Client: My target is a DUF2835 domain-containing protein from Oceanospirillaceae: MMQRIIVDLNISSDEYLRYYQGDARTVLAYSTDGRKVRFPAGVLQRVVTRDGVRGRFAILFNQQGKFEGIERVG
The starting design is an antibody Fv: VH: QVQLQQSGPRLVRPSQTLSLTCAISGDSLDKFLVGYSWIRQSPSRGLEWLGRTLYFKGFYNDYAVSVKSRITVNPDTSRNQFTLQLNSVTPEDTALYYCARSSEEGGPFALAYWGQGTLVTVSS VL: QSALTQPASVSGSPGQSITISCTGTSSDDEYRNSVTWYQQHPDKAPKVLLYYVTERHSGVSSRFSGSKSGNTASLTISGLQAEDQADYHCSSGLGMGTLVFGGGTKLTVL

Predicted structure:
């Protein structure tokens, strides 16, 4: 069964570029219920826009705690 | 109707710089989050991604570690083309060279449009 | 050395299903979700079949499907046809900016 954790992201386009250029490989975010969530920065490519990555997203993890996907939810 | 047309020399001597050009028609080089890559292919190494120029808020380049010290990819919006420069070539750089463009829906890693290929021989 | 391992060759008879694997050497999570598959006939440029592991590119037959399990992505070709005889390549992002190809798989249709 896949775990689903909701985060709000407010990543500017300049911050996204620093991830893109390899300055950091991991995003640290806080879930809406206050949990610390780490996930690979590379997955942001599926949800990035001209304004960066902004909005509410579901981060999906498998039973072993490995990242499986990212979905925009709001 | 996006088309990629390659040009450049087919024979390069060791220690020289290999220079190839890829001209784009049917779309603009500076399209948001669209990447333009150089790839080469040889019997011993298969397909090998060399580097990419990507437009976001300007052009950003990424290069494969294996060639990072020798490679430059240059976008030229005025001519709607991009170039490969690979310095200090050896016979091991002999390969069929392709340029390619990503698709919007598959992201920068899905190369949907390819040039015709240019076989480059590095030999004295 | 490629970071993606594919079998050097596979074979099958017309009408059968075959599967080609693409296995990563790291636990990189972007890796497992960004696999692209290409078909390449002799003297032709590669043609994209699938991206993001499972999504078919426009115009690609539903006989081609993709899946993943652990560090391995798989391309399955059902109802094998003579024209499927080609080289097949997987690729994946390695980090946010770089791309790597597997070694390629030659499919022979017997």
How does it sit?

Consultant: Every structure and binding outcome here is computed by a model, not measured. Numbering runs sequentially along each chain. Heavy CDR2 covers the target's helical Tyr16, Leu17 and Tyr20, with light Met96 alongside. Heavy CDR1 meets the target loop from Val48 to Arg50, and heavy CDR3 rests on target Gln45. The light chain also reaches target Arg46, Phe67 and Glu68.

Client: What about glutamate in place of heavy Phe56, which lies against target Ser13, Tyr16, Leu17 and Val48?

Consultant: That candidate is less likely to bind, by the model, and has no reliable placement. A charge probably suits this largely hydrophobic patch poorly.

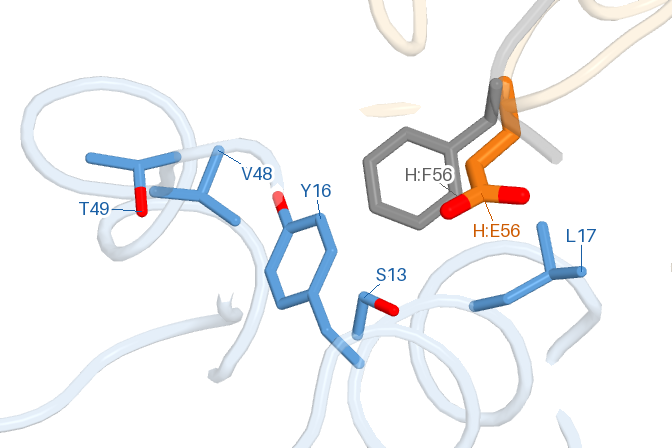
Glutamate (orange) in place of heavy Phe56 (gray), with target Ser13, Tyr16, Leu17 and Val48 (blue). Only one of the repeated predictions is pictured each time, with dashes for its possible hydrogen bonds; only those that persist from model to model count as bonds in the text.

Client: And arginine in place of light Tyr52, which leans on target Arg46?

Consultant: The predicted chance of binding hardly moves. Arginine still touches Arg46, perhaps offsetting the cost of neighbouring positive charges. Tyrosine stays.

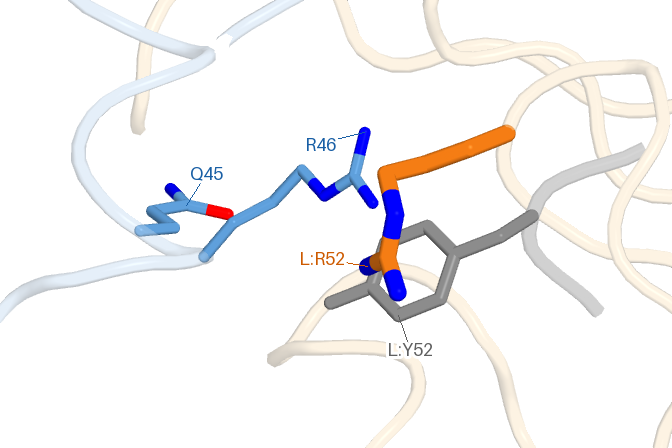
Arginine in place of light Tyr52, with target Gln45 and Arg46.

Client: Asparagine in place of heavy Leu33, which touches target Val48?

Consultant: The model finds this far more likely to bind, making it the best design so far. Asparagine hydrogen-bonds to the backbone of target Gln45, while heavy Phe32 picks up Val48. The new bond plausibly anchors the loop as leucine's side chain cannot.

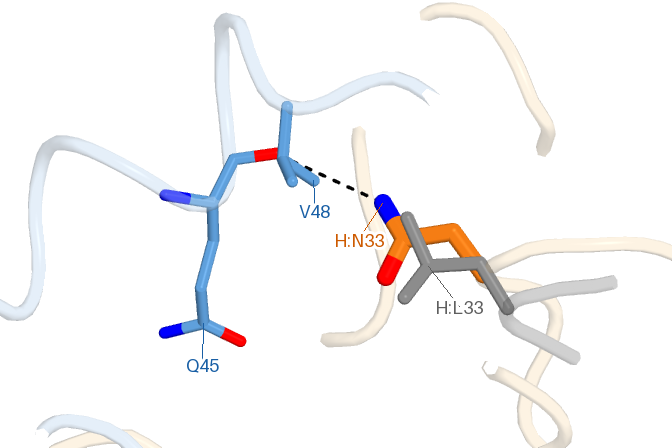
Asparagine in place of heavy Leu33, with target Gln45 and Val48.

Client: Building on that, aspartate in place of light Ser27, which grazes target Lys66?

Consultant: Binding is about as likely, by the model, so serine stays. A salt bridge forms with Lys66, but may only repay the cost of pulling both charges from water.

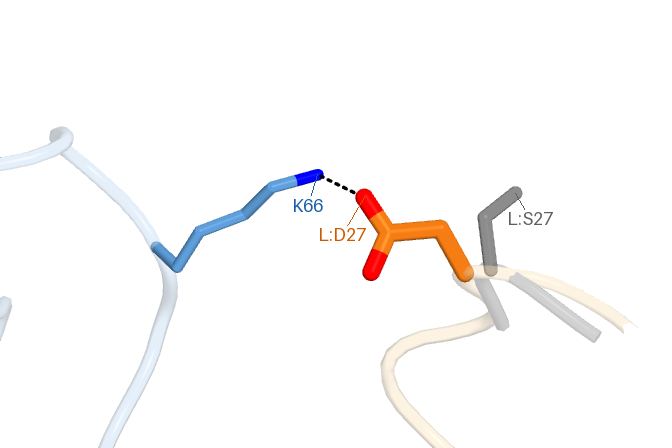
Aspartate in place of light Ser27, with target Lys66.

Client: What about isoleucine in place of light Arg32, with phenylalanine in place of light Met96?

Consultant: Arg32 bonds to the target's Phe67 backbone and pairs with its Glu68; Met96 nestles among target Tyr16, Tyr19, Tyr20, Ala41, Gly42 and Gln45. The prediction is essentially level, and neither edit is kept. Isoleucine makes no lasting contact, while phenylalanine fills the same pocket. Arg32 may be dispensable, though the edits could offset each other.

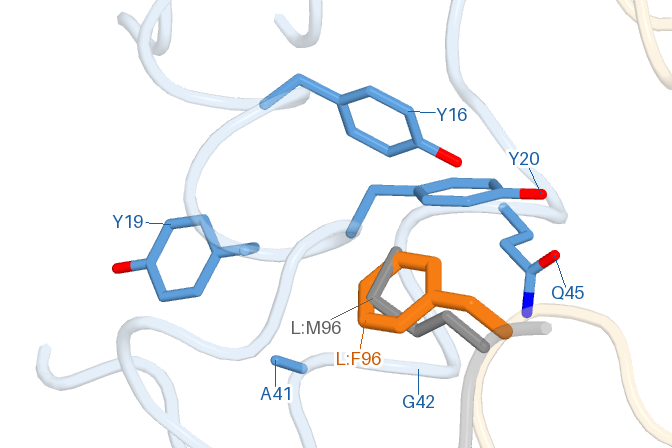
Phenylalanine in place of light Met96, with target Tyr16, Tyr19, Tyr20 and Gln45.

Client: Serine in place of light Asp29, with arginine in place of light Tyr52?

Consultant: Asp29 touches target Pro40 and pairs with target Lys66, while Tyr52 meets target Arg46. By the model, this candidate is far less likely to bind. Serine touches only target Phe67, and arginine sits by Arg46, which loses its salt bridge to light Glu55. Since the arginine alone is tolerated in the starting design, I suspect the loss of Asp29, or the combination.

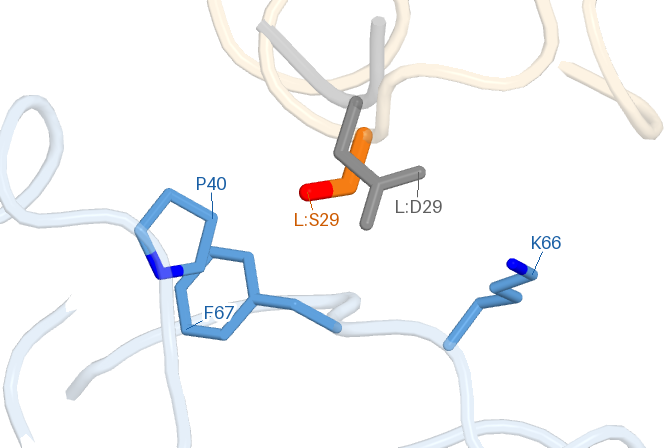
Serine in place of light Asp29, with target Pro40, Lys66 and Phe67.

Client: Valine in place of both heavy Phe109 and light Tyr52, which contact target Gln45 and Arg46 respectively?

Consultant: The model sees little difference, so neither carries forward. Heavy Val109 only brushes Gln45; light Val52 still meets Arg46, though light Glu55 loses its bridge. Neither ring seems essential.

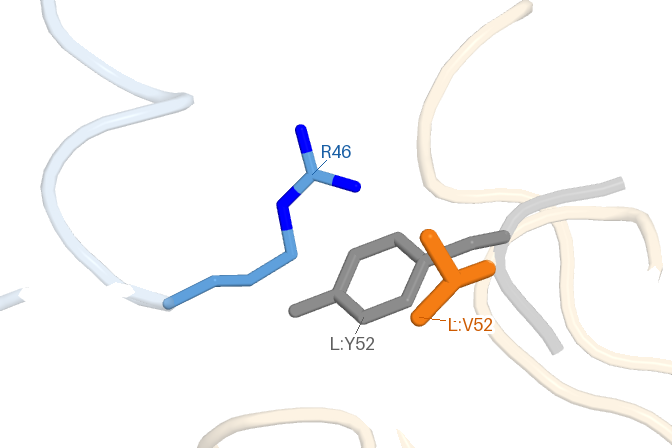
Valine in place of light Tyr52, with target Arg46.

Client: Aspartate in place of heavy Phe32, with phenylalanine in place of heavy Arg52?

Consultant: Phe32 spans target Val48, Thr49 and Arg50, and Arg52 hydrogen-bonds to target Tyr20. Binding becomes much less likely, by the model. No dependable arrangement emerges, so the lost ring, the lost hydrogen-bond donor or both could be responsible.

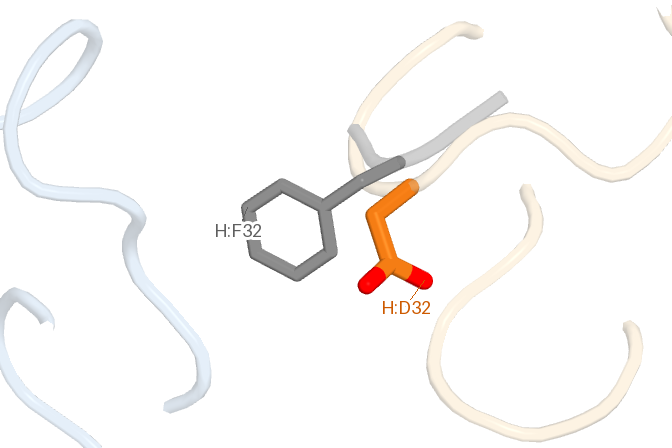
Aspartate in place of heavy Phe32, with the old binder laid onto the new pose.

Client: Arginine in place of heavy Tyr60, with glycine in place of heavy Phe109?

Consultant: Tyr60 lies on target Leu17 and Tyr20, and Phe109 on target Gln45. This is predicted to be about equally likely to bind, and is set aside. Arginine keeps both contacts, probably through its long hydrocarbon stem. Glycine lets go of Gln45, again suggesting that Phe109 contributes little.

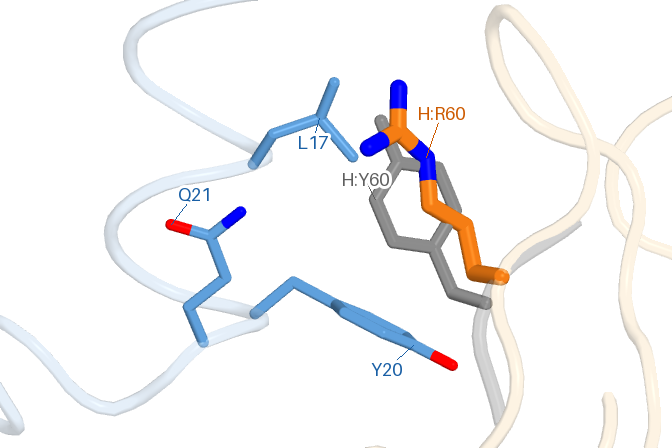
Arginine in place of heavy Tyr60, with target Leu17, Tyr20 and Gln21.

Client: Leucine in place of light Met96, in that tyrosine-lined target pocket?

Consultant: The model rates it less likely to bind. Leucine retains most contacts but misses target Ala41, which methionine and phenylalanine both touch. Reach may matter as well as hydrophobicity.

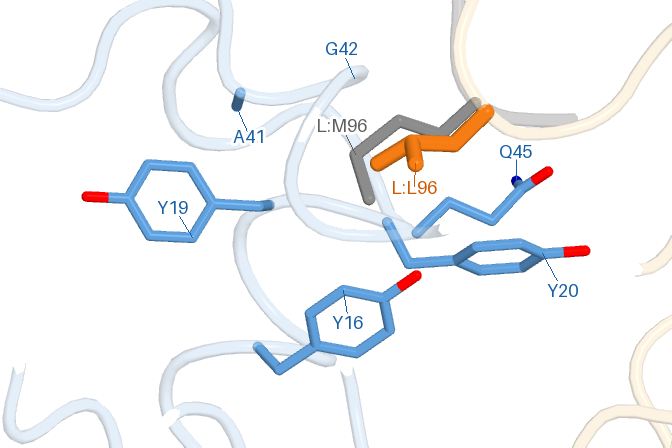
Leucine in place of light Met96, with target Tyr16, Tyr19, Tyr20 and Ala41.

Client: Arginine in place of light Gly97, which skims target Tyr20?

Consultant: This candidate is more likely to bind, by the model, and becomes the best design so far. Arginine lies against Tyr20, presumably supplying surface that glycine lacks; aromatic rings also suit positively charged neighbours.

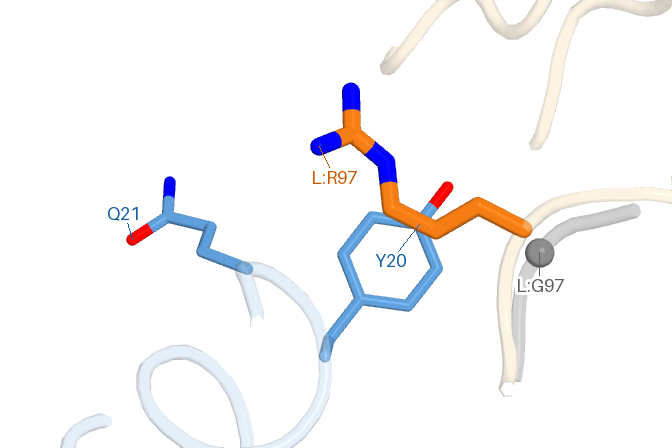
Arginine in place of light Gly97, with target Tyr20 and Gln21.

Client: Leucine in place of heavy Phe56, with alanine in place of light Asn33?

Consultant: Phe56 touches target Ser13, Tyr16, Leu17 and Val48; light Asn33 meets target Phe67 and Glu68, bonding to the former's backbone. The modelled likelihood of binding rises, and both edits carry forward. Leucine contacts target Tyr16, Leu17 and Tyr20, while alanine keeps Phe67. Leucine preserves the hydrophobic character that glutamate removes, but either edit could explain the gain.

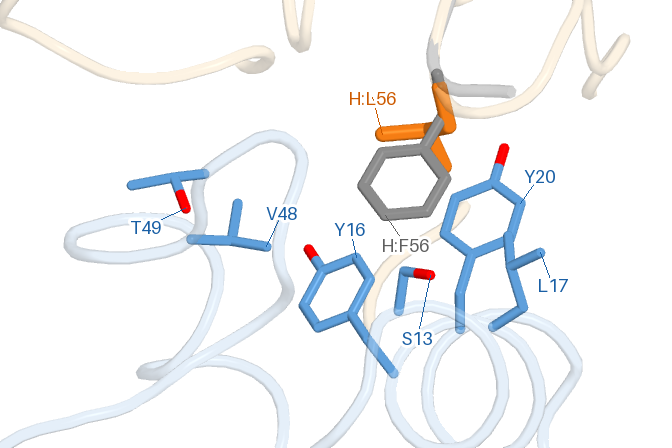
Leucine in place of heavy Phe56, with target Ser13, Tyr16, Leu17, Tyr20 and Val48.

Client: Arginine in place of heavy Tyr60, now with tryptophan in place of heavy Phe109?

Consultant: Tyr60 still covers target Leu17 and Tyr20, while Phe109 now scarcely reaches target Gln45. Predicted binding is much the same, so neither is adopted. Both replacements repeat the old contacts; extra bulk at heavy 109 apparently finds nothing to grip.

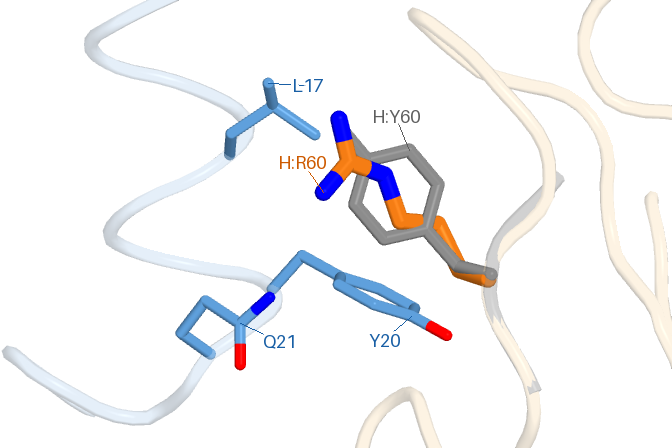
Arginine in place of heavy Tyr60, with target Leu17, Tyr20 and Gln21.

Client: Serine in place of light Gly95, which just brushes target Gln45?

Consultant: It is about as likely to bind, by the model, and glycine stays. Serine finds no consistent partner on the target, which probably explains why.

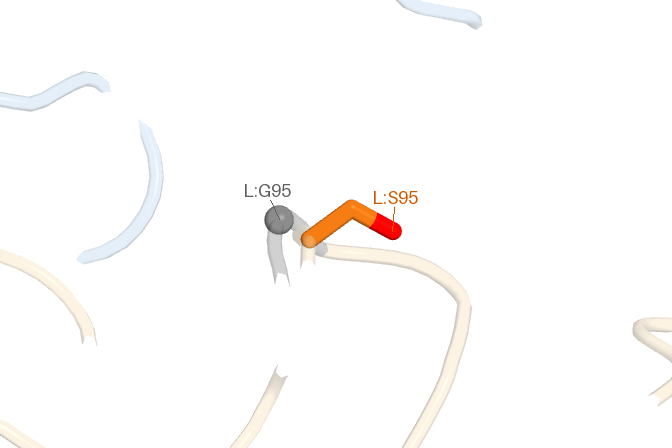
Serine in place of light Gly95.

Client: Aspartate in place of heavy Asn33, with arginine in place of heavy Tyr55?

Consultant: Asn33 bonds to the target's Gln45 backbone, and Tyr55 grazes target Arg50. The model makes this pair less likely to bind. Aspartate cannot donate that hydrogen bond and only skims target Gln45 and Val48, while arginine brings positive charge near Arg50. Either could hurt.

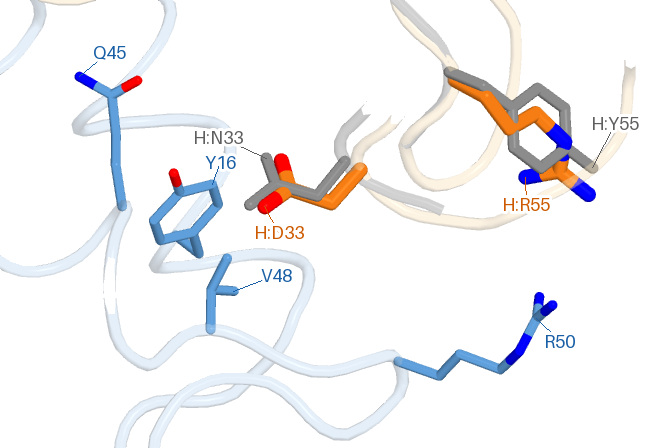
Aspartate in place of heavy Asn33 and arginine in place of heavy Tyr55, with target Gln45, Val48 and Arg50.

Client: Which design ranks highest overall?

Consultant: The one with heavy Asn33 and Leu56 plus light Ala33 and Arg97. By the model, it is far more likely to bind than the start, with a confidently predicted interface: VH: QVQLQQSGPRLVRPSQTLSLTCAISGDSLDKFNVGYSWIRQSPSRGLEWLGRTLYLKGFYNDYAVSVKSRITVNPDTSRNQFTLQLNSVTPEDTALYYCARSSEEGGPFALAYWGQGTLVTVSS VL: QSALTQPASVSGSPGQSITISCTGTSSDDEYRASVTWYQQHPDKAPKVLLYYVTERHSGVSSRFSGSKSGNTASLTISGLQAEDQADYHCSSGLGMRTLVFGGGTKLTVL

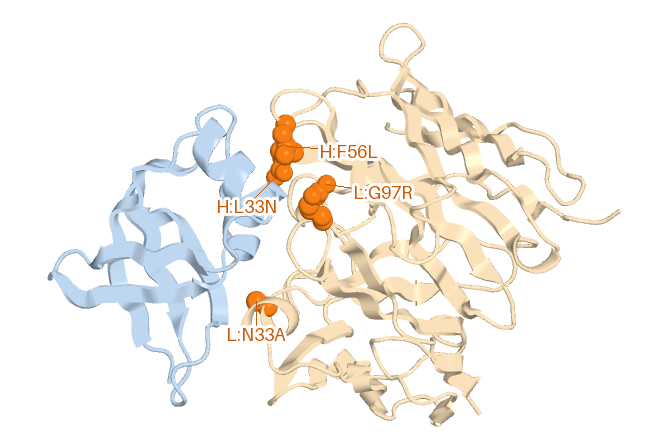
The final complex, with the target pale blue, the binder pale orange and side chains that differ from the start as orange spheres.

Client: So what does this target want?

Consultant: The predictions favor covering target Tyr16, Leu17 and Tyr20, using a hydrophobic residue at heavy 56, a long nonpolar one at light 96 and arginine at light 97. They also favor asparagine at heavy 33, bonding to the target's Gln45 backbone. Paired edits suggest, less firmly, keeping heavy Phe32 and Arg52 and light Asp29.

Heavy 60 and 109 look tolerant, and an extra salt bridge from light 27 brings no clear predicted gain. Avoid negative charge at heavy 56 and leucine at light 96, and be wary of aspartate at heavy 32 or 33.